Side-chain replacements in an antibody Fv against a plant PH domain-containing protein

Target, a PH domain-containing protein from green plants: MESFTSYFMGKTKEPEGKIEFWNNPERSGWLMKQGEFIKTWRRRWFVLKQGRIFWFKEQQLTPYSKPRGVIPVGGCLTVKGAEDVLNKQFAFELSTNRDTMYFIADTDKEKEDWINAIGRSIVRHSRSVTDDEVLDYDSKRAS

Starting Fv: VH: QITLKESGPTLVKPTQTLTLTCTFSGFSDPIFVVEASWIRQPPGKALEWLALIDDDNVKANNPSLKSRLTVTKDTSKNQVVLTMTNMDPVDTATYYCARHDRRHYLKYWGQGTLVTVSS VL: DIQMTQSPSSLSTSVGDRVTITCRASQGIGRKLAWYQQKPGKAPKLLIYEADSLQSGVASRFSGSGSGTDFTFTISSLQPEDVATYFCQQLKSLPFTFGQGTKLEIK

Predicted starting complex, target first:
Amino acid sequence: MESFTSYFMGKTKEPEGKIEFWNNPERSGWLMKQGEFIKTWRRRWFVLKQGRIFWFKEQQLTPYSKPRGVIPVGGCLTVKGAEDVLNKQFAFELSTNRDTMYFIADTDKEKEDWINAIGRSIVRHSRSVTDDEVLDYDSKRAS
Amino acid sequence: QITLKESGPTLVKPTQTLTLTCTFSGFSDPIFVVEASWIRQPPGKALEWLALIDDDNVKANNPSLKSRLTVTKDTSKNQVVLTMTNMDPVDTATYYCARHDRRHYLKYWGQGTLVTVSS
Amino acid sequence: DIQMTQSPSSLSTSVGDRVTITCRASQGIGRKLAWYQQKPGKAPKLLIYEADSLQSGVASRFSGSGSGTDFTFTISSLQPEDVATYFCQQLKSLPFTFGQGTKLEIK
């Protein structure tokens, strides 16, 4: 067992229970996401499942796929349109108490569908989320 | 276990081009998803961030070094490579490679390699 | 570029003392700040990330605080093995600049 971390697995942290991001997601699809260090727009495959948003560099996922990032929706404060803020069609944002992430969908319908799906998930999972609940896909255990 | 190791020449002459290689071992993910930086430290002085390459091969260099730096990935060898042109004695330093974690902090560092630039 | 200024540049104190090191950013960086420990001949070791979060495996006597421009690193009770140079680094915007370092010694 063990696939990463931080996970961490085998000793200390209580495991989250494995989320099968590769099977039956609540929603998946391509979005443009603003880069973390260099603020260019990057195409990412997004998966919403069981109160987590995962994103990947490729669409074809296996249990061994490593997400580029993971965020629990329970730590998110808002999801809303950002077309005026970014001056870009179909833009939306997802905010936590520390960061705001920006996305661009392919169409207005995709934007609204993602906002609604994430919004419903935030409501379902809204409560304090500690940093310990963030999944990490690096080689994990002992770090 | 997880390791990063810098390799390359330890002595170069002024005006020569330095090429350093960082080899990644023990990581469960392939090198193409890695975000890595190069950092240097002149003897007894502060650390200076040089360059990074992210998981999309997007690159950024410290503007104080302009176009002297090139950073690339060699996925077949599990390596990140730094090239620095027109070396000068003031570039004498220990050169480190380091990997950003998923929060983008420099969690994993190589042991460093001292490069001396001297006639 | 965001300049990071550490204070003091060196410090000599006794085992068991509380040590405080500060780091000031020339413009706001939120909480995007790390603290590193570097022993002679070794690579830096990450101690604190996101201004106040303790890296796994790091002793609880180390802590960090602050946001915006003013940050503090504290060793609650200095131990002999804590002799090292300590650096802050901002990771808000490129280039990711370091403080000049604080050399910590025991009297």

The site combines strands carrying target R42, R44 and R68 with loops carrying target E36, F37, I38, K57 and R98. In the starting model, VH D54, D55 and D56 form salt bridges with basic side chains, while residues from both antibody chains gather around target F37.

Binder residues carry the label VH or VL, and numbering runs sequentially along each chain rather than by an antibody scheme. Each candidate is made from, and compared with, the best design so far, called the incumbent. All structures and binding effects here are inferred by computation, not observed.

1. The candidate carries VL R31N, in CDR-L1, and is predicted to be about as good a binder as the incumbent. The original arginine sits close to target R98, bringing two positive charges together. Asparagine is neutral and only grazes that residue in a shifted pose. Relieving the repulsion apparently gains little by itself, and the starting design stays.

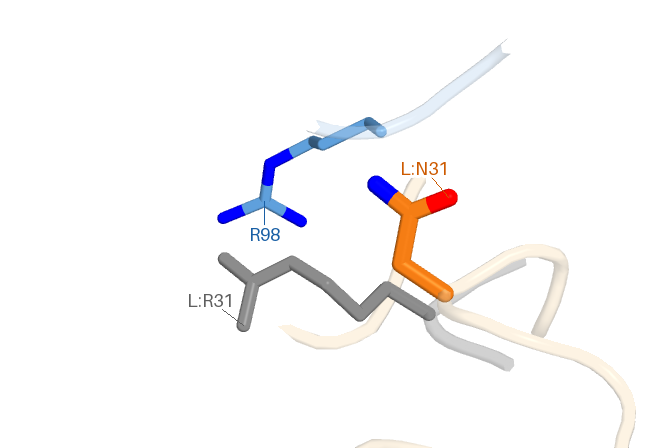
VL R31N beside target R98, with the old side chain in gray, the new one in orange and the target residue in blue. In every panel, a dashed line is a polar contact in that particular model; the text counts only contacts that most of the models share.

2. According to the structural model, VL S56Q, in CDR-L2, leaves binding essentially unaffected. The pose shifts, but neither serine nor the longer glutamine keeps a contact with the target, so the new amide has no evident partner. The replacement is dropped.

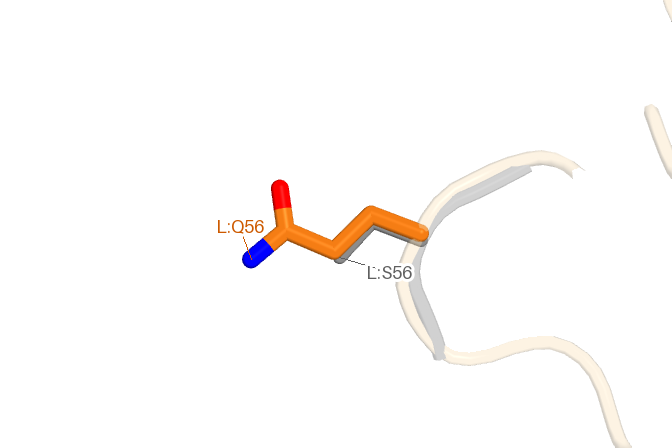
VL S56Q, with the old binder laid onto the new pose and no target residue near enough to draw.

3. The VL R31Q candidate is expected to bind about as well as the incumbent. Glutamine removes the positive charge near target R98 but makes no lasting contact of its own. The pose moves and VL E50 comes to rest against target R98, without evident benefit. The starting design remains the incumbent.

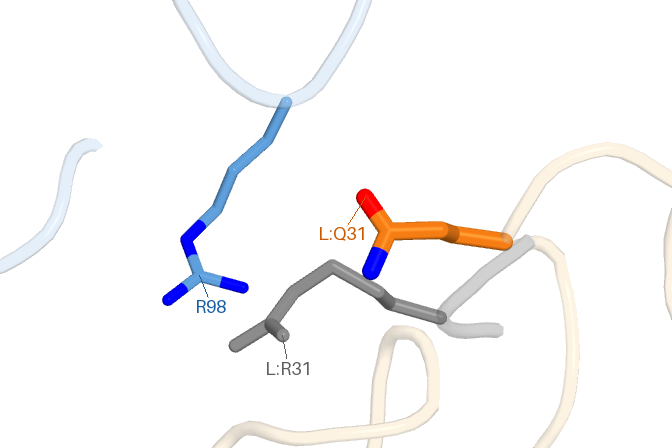
VL R31Q, shown with target R98.

4. With VL R31Y, predicted engagement with the target intensifies greatly. Where arginine presents a like charge, tyrosine lies against target R98. The pose shifts, and VL E50 gains a backbone hydrogen bond with the same residue. An aromatic ring offers a broad surface that suits arginine's flat, charged end. Since asparagine and glutamine also remove the charge without helping, the added packing probably explains the gain. This candidate becomes the incumbent.

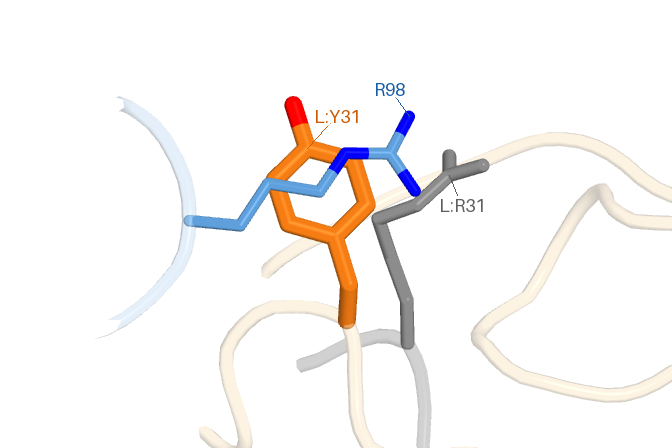
VL R31Y, shown with target R98.

5. The VH D56W candidate, altered in CDR-H2, shows reduced binding in the model. Aspartate forms salt bridges with target R42, R44 and K57. Tryptophan leans on the two arginines in a shifted pose but cannot balance their charge, which suggests that this basic cluster is better served by an acid than by a ring. The incumbent stands.

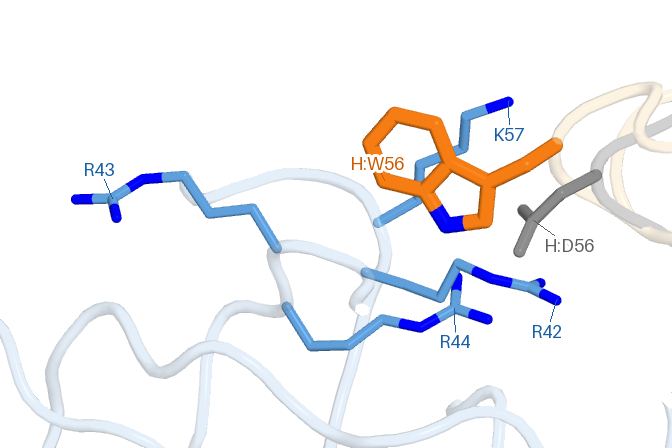
VH D56W among target R42, R43, R44 and K57.

6. VH D54N, also in CDR-H2, is predicted to give a worse binder than the incumbent. The salt bridge to target R42 disappears, leaving asparagine just brushing target I38, and VH A60 loses its packing against that isoleucine. Asparagine has nearly the shape of aspartate, so the comparison points to the charge as the useful feature. Aspartate is retained.

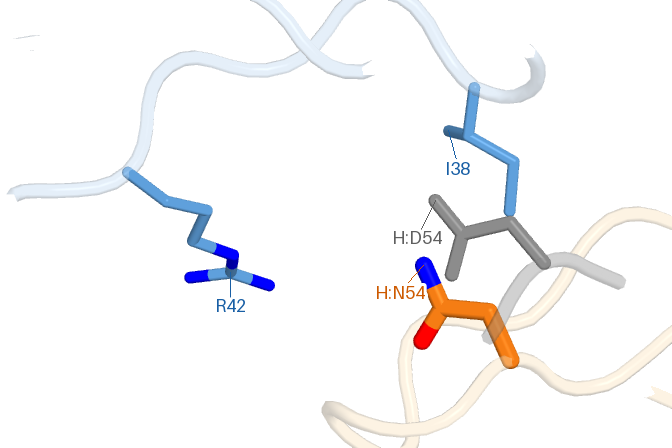
VH D54N near target I38 and R42.

7. In the structural model, VH D54S sharply decreases binding. Serine gives up the salt bridge to target R42 and finds no stable contact in its place. As the pose shifts, VH D55 loses its backbone hydrogen bond with target K57 and its packing against target R68, and VH H104 parts from target E36. This wider disturbance may be why serine costs more than asparagine. The candidate is set aside.

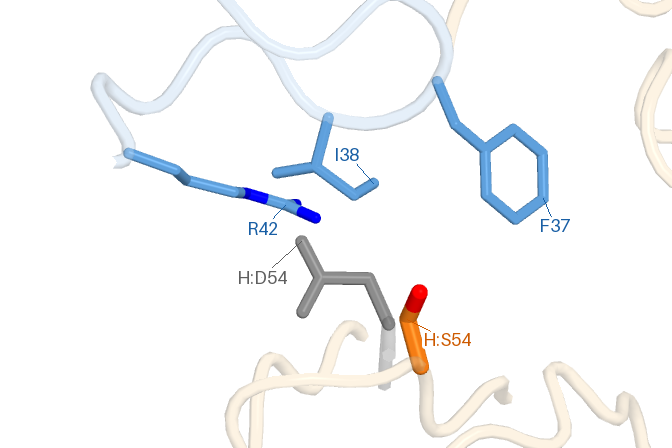
VH D54S with target F37, I38 and R42.

8. The VH H104N candidate, changed in CDR-H3, is computed to bind about as well as the incumbent. Histidine and asparagine both sit against target E36 and F37. A smaller polar group seems able to supply the same contact without a ring. With no gain to carry forward, histidine stays.

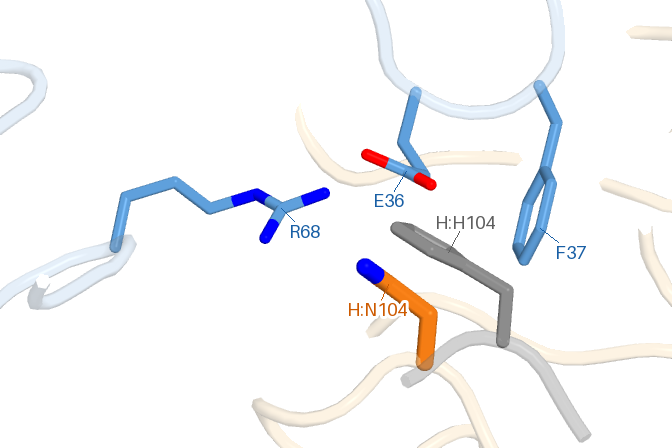
VH H104N with target E36, F37 and R68.

9. With VH V58L, in CDR-H2, modelled engagement with the target strengthens. Valine and leucine both pack against target I38, so the contacts alone do not explain the difference. Leucine reaches one carbon farther and may fit this nonpolar neighbor more closely. The replacement joins VL R31Y in the new incumbent.

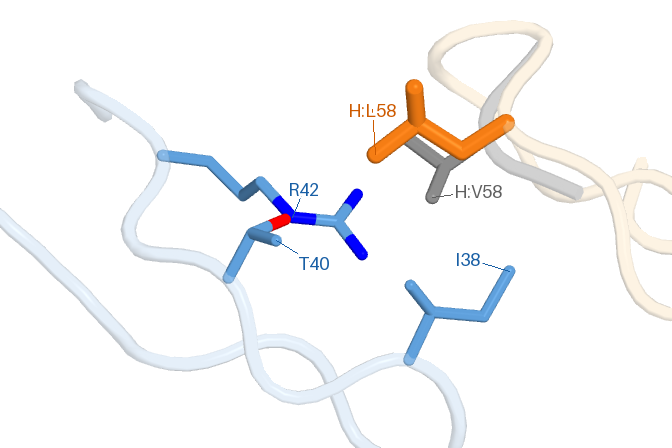
VH V58L near target I38, T40 and R42.

10. VH D56W, now made alongside VH L58, shows reduced predicted binding. This time tryptophan touches target R42, R44 and K57, all of the aspartate's salt-bridge partners. Keeping the same neighbors evidently does not make up for losing the charge pairing, and the incumbent is unchanged.

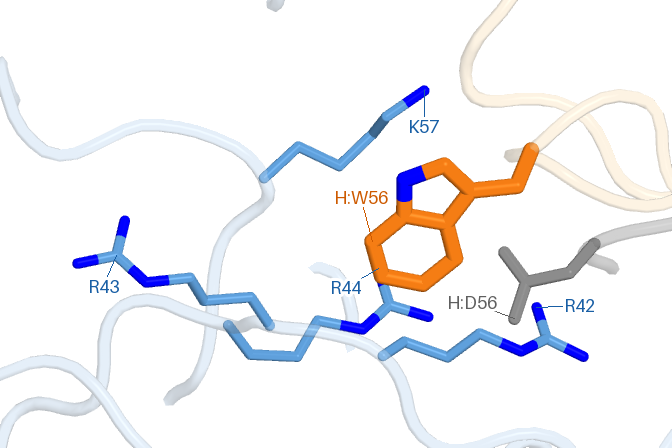
VH D56W, shown with target R42, R43, R44 and K57.

11. The candidate with VH R102K, in CDR-H3, is predicted to match the incumbent as a binder. In the incumbent, this arginine donates a hydrogen bond to the backbone of target P67, and lysine does the same, as befits another long, basic side chain. A salt bridge also appears between VL D52 and target K11, with no clear net effect. Lysine is not adopted.

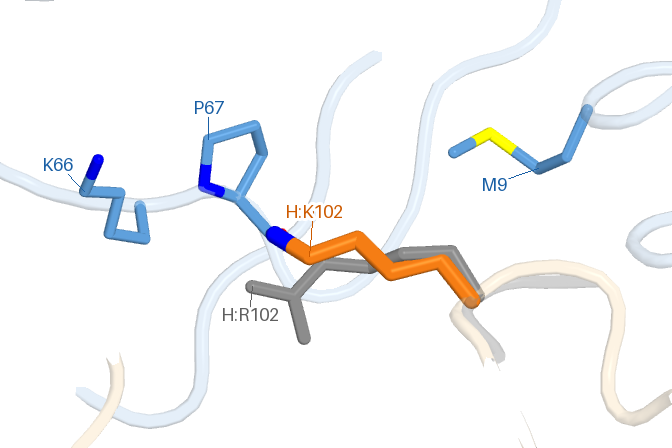
VH R102K with target M9, K66 and P67, the old binder laid onto the new pose.

12. According to the model, VH R102L increases binding. The hydrogen bond to the target P67 backbone gives way to leucine packing against target R68, and VH S28 gains a hydrogen bond to target K66. Arginine has a hydrocarbon stem that a nonpolar side chain can cover. Given that lysine makes no difference here, the benefit may come from this packing, from removing a positive charge beside a basic surface, or from both. The candidate becomes the incumbent.

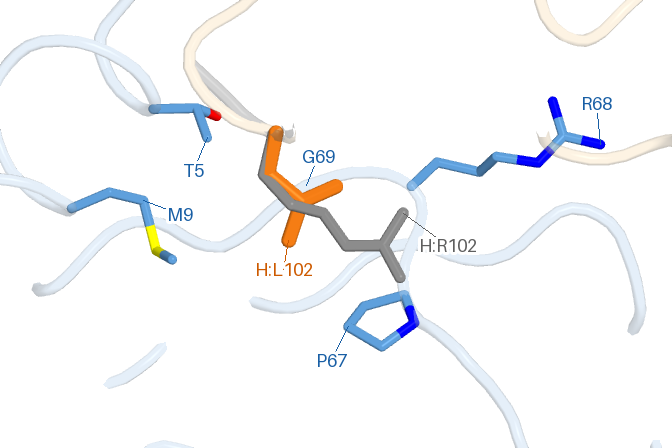
VH R102L with target T5, M9, P67, R68 and G69, the old binder laid onto the new pose.

13. When VH D54N is made in this incumbent, predicted engagement fades. Asparagine trades the salt bridge with target R42 for glancing contacts with target I38 and R42. Packing is also lost between VH L58 and target R42, and between VH H100 and target F37. The acid thus appears to matter in both backgrounds, perhaps partly by holding its neighbors in place, and it is kept.

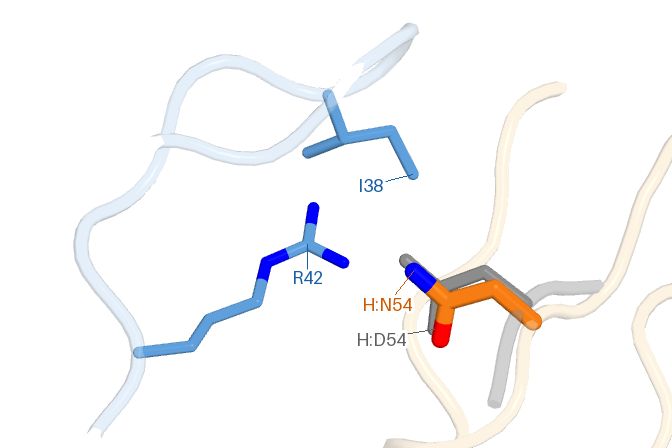
VH D54N with target I38 and R42, the old binder laid onto the new pose.

14. The VL K92W candidate, altered in CDR-L3, shows essentially unchanged binding in the model. Neither lysine nor tryptophan holds a contact with the target, so the large ring presumably has nothing to cover. VH L58 loses contact with target R42 at no apparent cost. The incumbent stays.

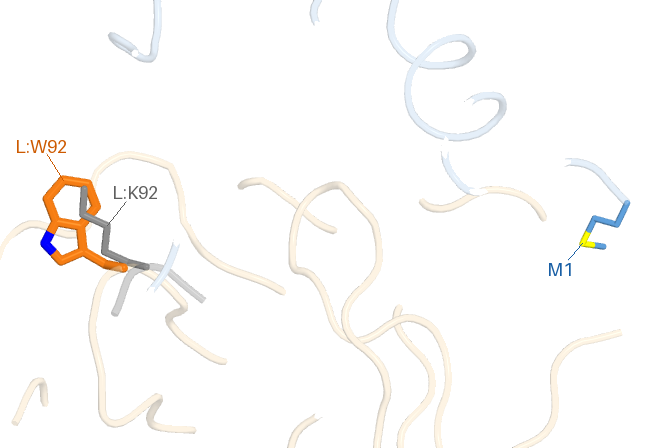
VL K92W, shown with target M1.

15. VH H100L, in CDR-H3, is expected to give as good a binder as the incumbent. Both histidine and leucine rest against target F37. The position seems to contribute surface for the phenyl ring, with no particular need for histidine's polar atoms. The replacement is not carried forward.

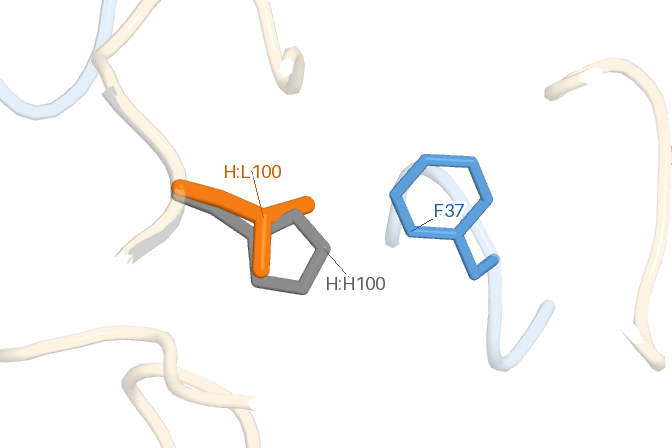
VH H100L beside target F37.

16. The model indicates that VL Y49H, a framework replacement, leaves binding about the same. Tyrosine has no consistent target contact, and histidine only just reaches target D131. So marginal a contact probably adds little, and tyrosine remains.

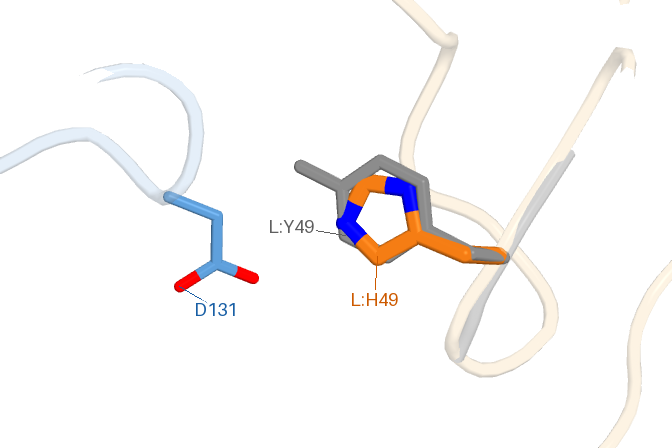
VL Y49H with target D131, the old binder laid onto the new pose.

17. The VH V33Q candidate, changed in CDR-H1, is predicted to bind about as well as the incumbent. Glutamine keeps valine's packing against target R68 and adds a backbone hydrogen bond with it, while VH L58 comes away from target R42. The changes may offset each other, or each may be small. The incumbent is retained.

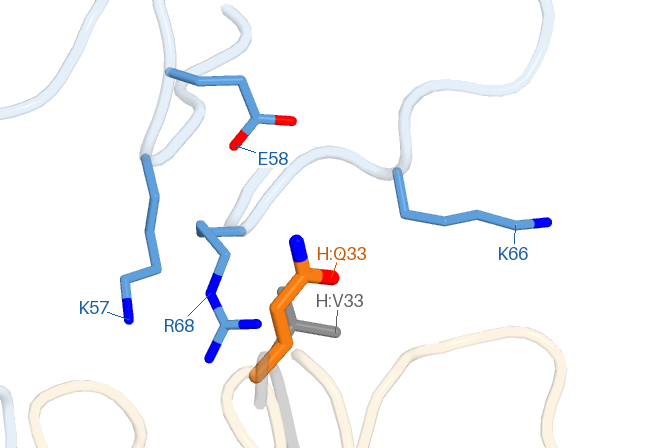
VH V33Q with target K57, E58, K66 and R68.

The best design overall carries VL R31Y, VH V58L and VH R102L. It is predicted to bind far better than the start, and its interface is modelled with confidence.

Final Fv: VH: QITLKESGPTLVKPTQTLTLTCTFSGFSDPIFVVEASWIRQPPGKALEWLALIDDDNLKANNPSLKSRLTVTKDTSKNQVVLTMTNMDPVDTATYYCARHDLRHYLKYWGQGTLVTVSS VL: DIQMTQSPSSLSTSVGDRVTITCRASQGIGYKLAWYQQKPGKAPKLLIYEADSLQSGVASRFSGSGSGTDFTFTISSLQPEDVATYFCQQLKSLPFTFGQGTKLEIK

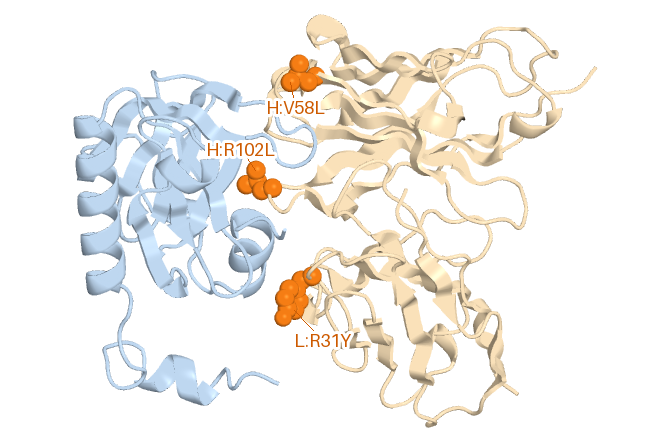
The final complex, with the target in pale blue, the binder in pale orange and the side chains that differ from the start as orange spheres.

Against this target, the predictions favor an acidic CDR-H2 facing the basic strands. In the final model, VH D54 pairs with target R42, VH D55 with target R44 and R68, and VH D56 with target R42 and R44. The changes to avoid are those that give up this charge: asparagine or serine at VH 54 and tryptophan at VH 56 all lower predicted binding.

Target F37 and I38 call for close packing. VH E35, L52, H100 and H104 join VL L91, L94 and F96 around the phenylalanine, and leucine at VH 100 or asparagine at VH 104 serves about as well as histidine. VH L58 and A60 cover the isoleucine, with leucine favored over valine at VH 58.

Near target R98 and R68, the predictions favor uncharged side chains that pack in place of the binder's own arginines: tyrosine at VL 31 and leucine at VH 102. Merely neutralizing VL 31, or enlarging residues that do not reach the target, brings no predicted gain.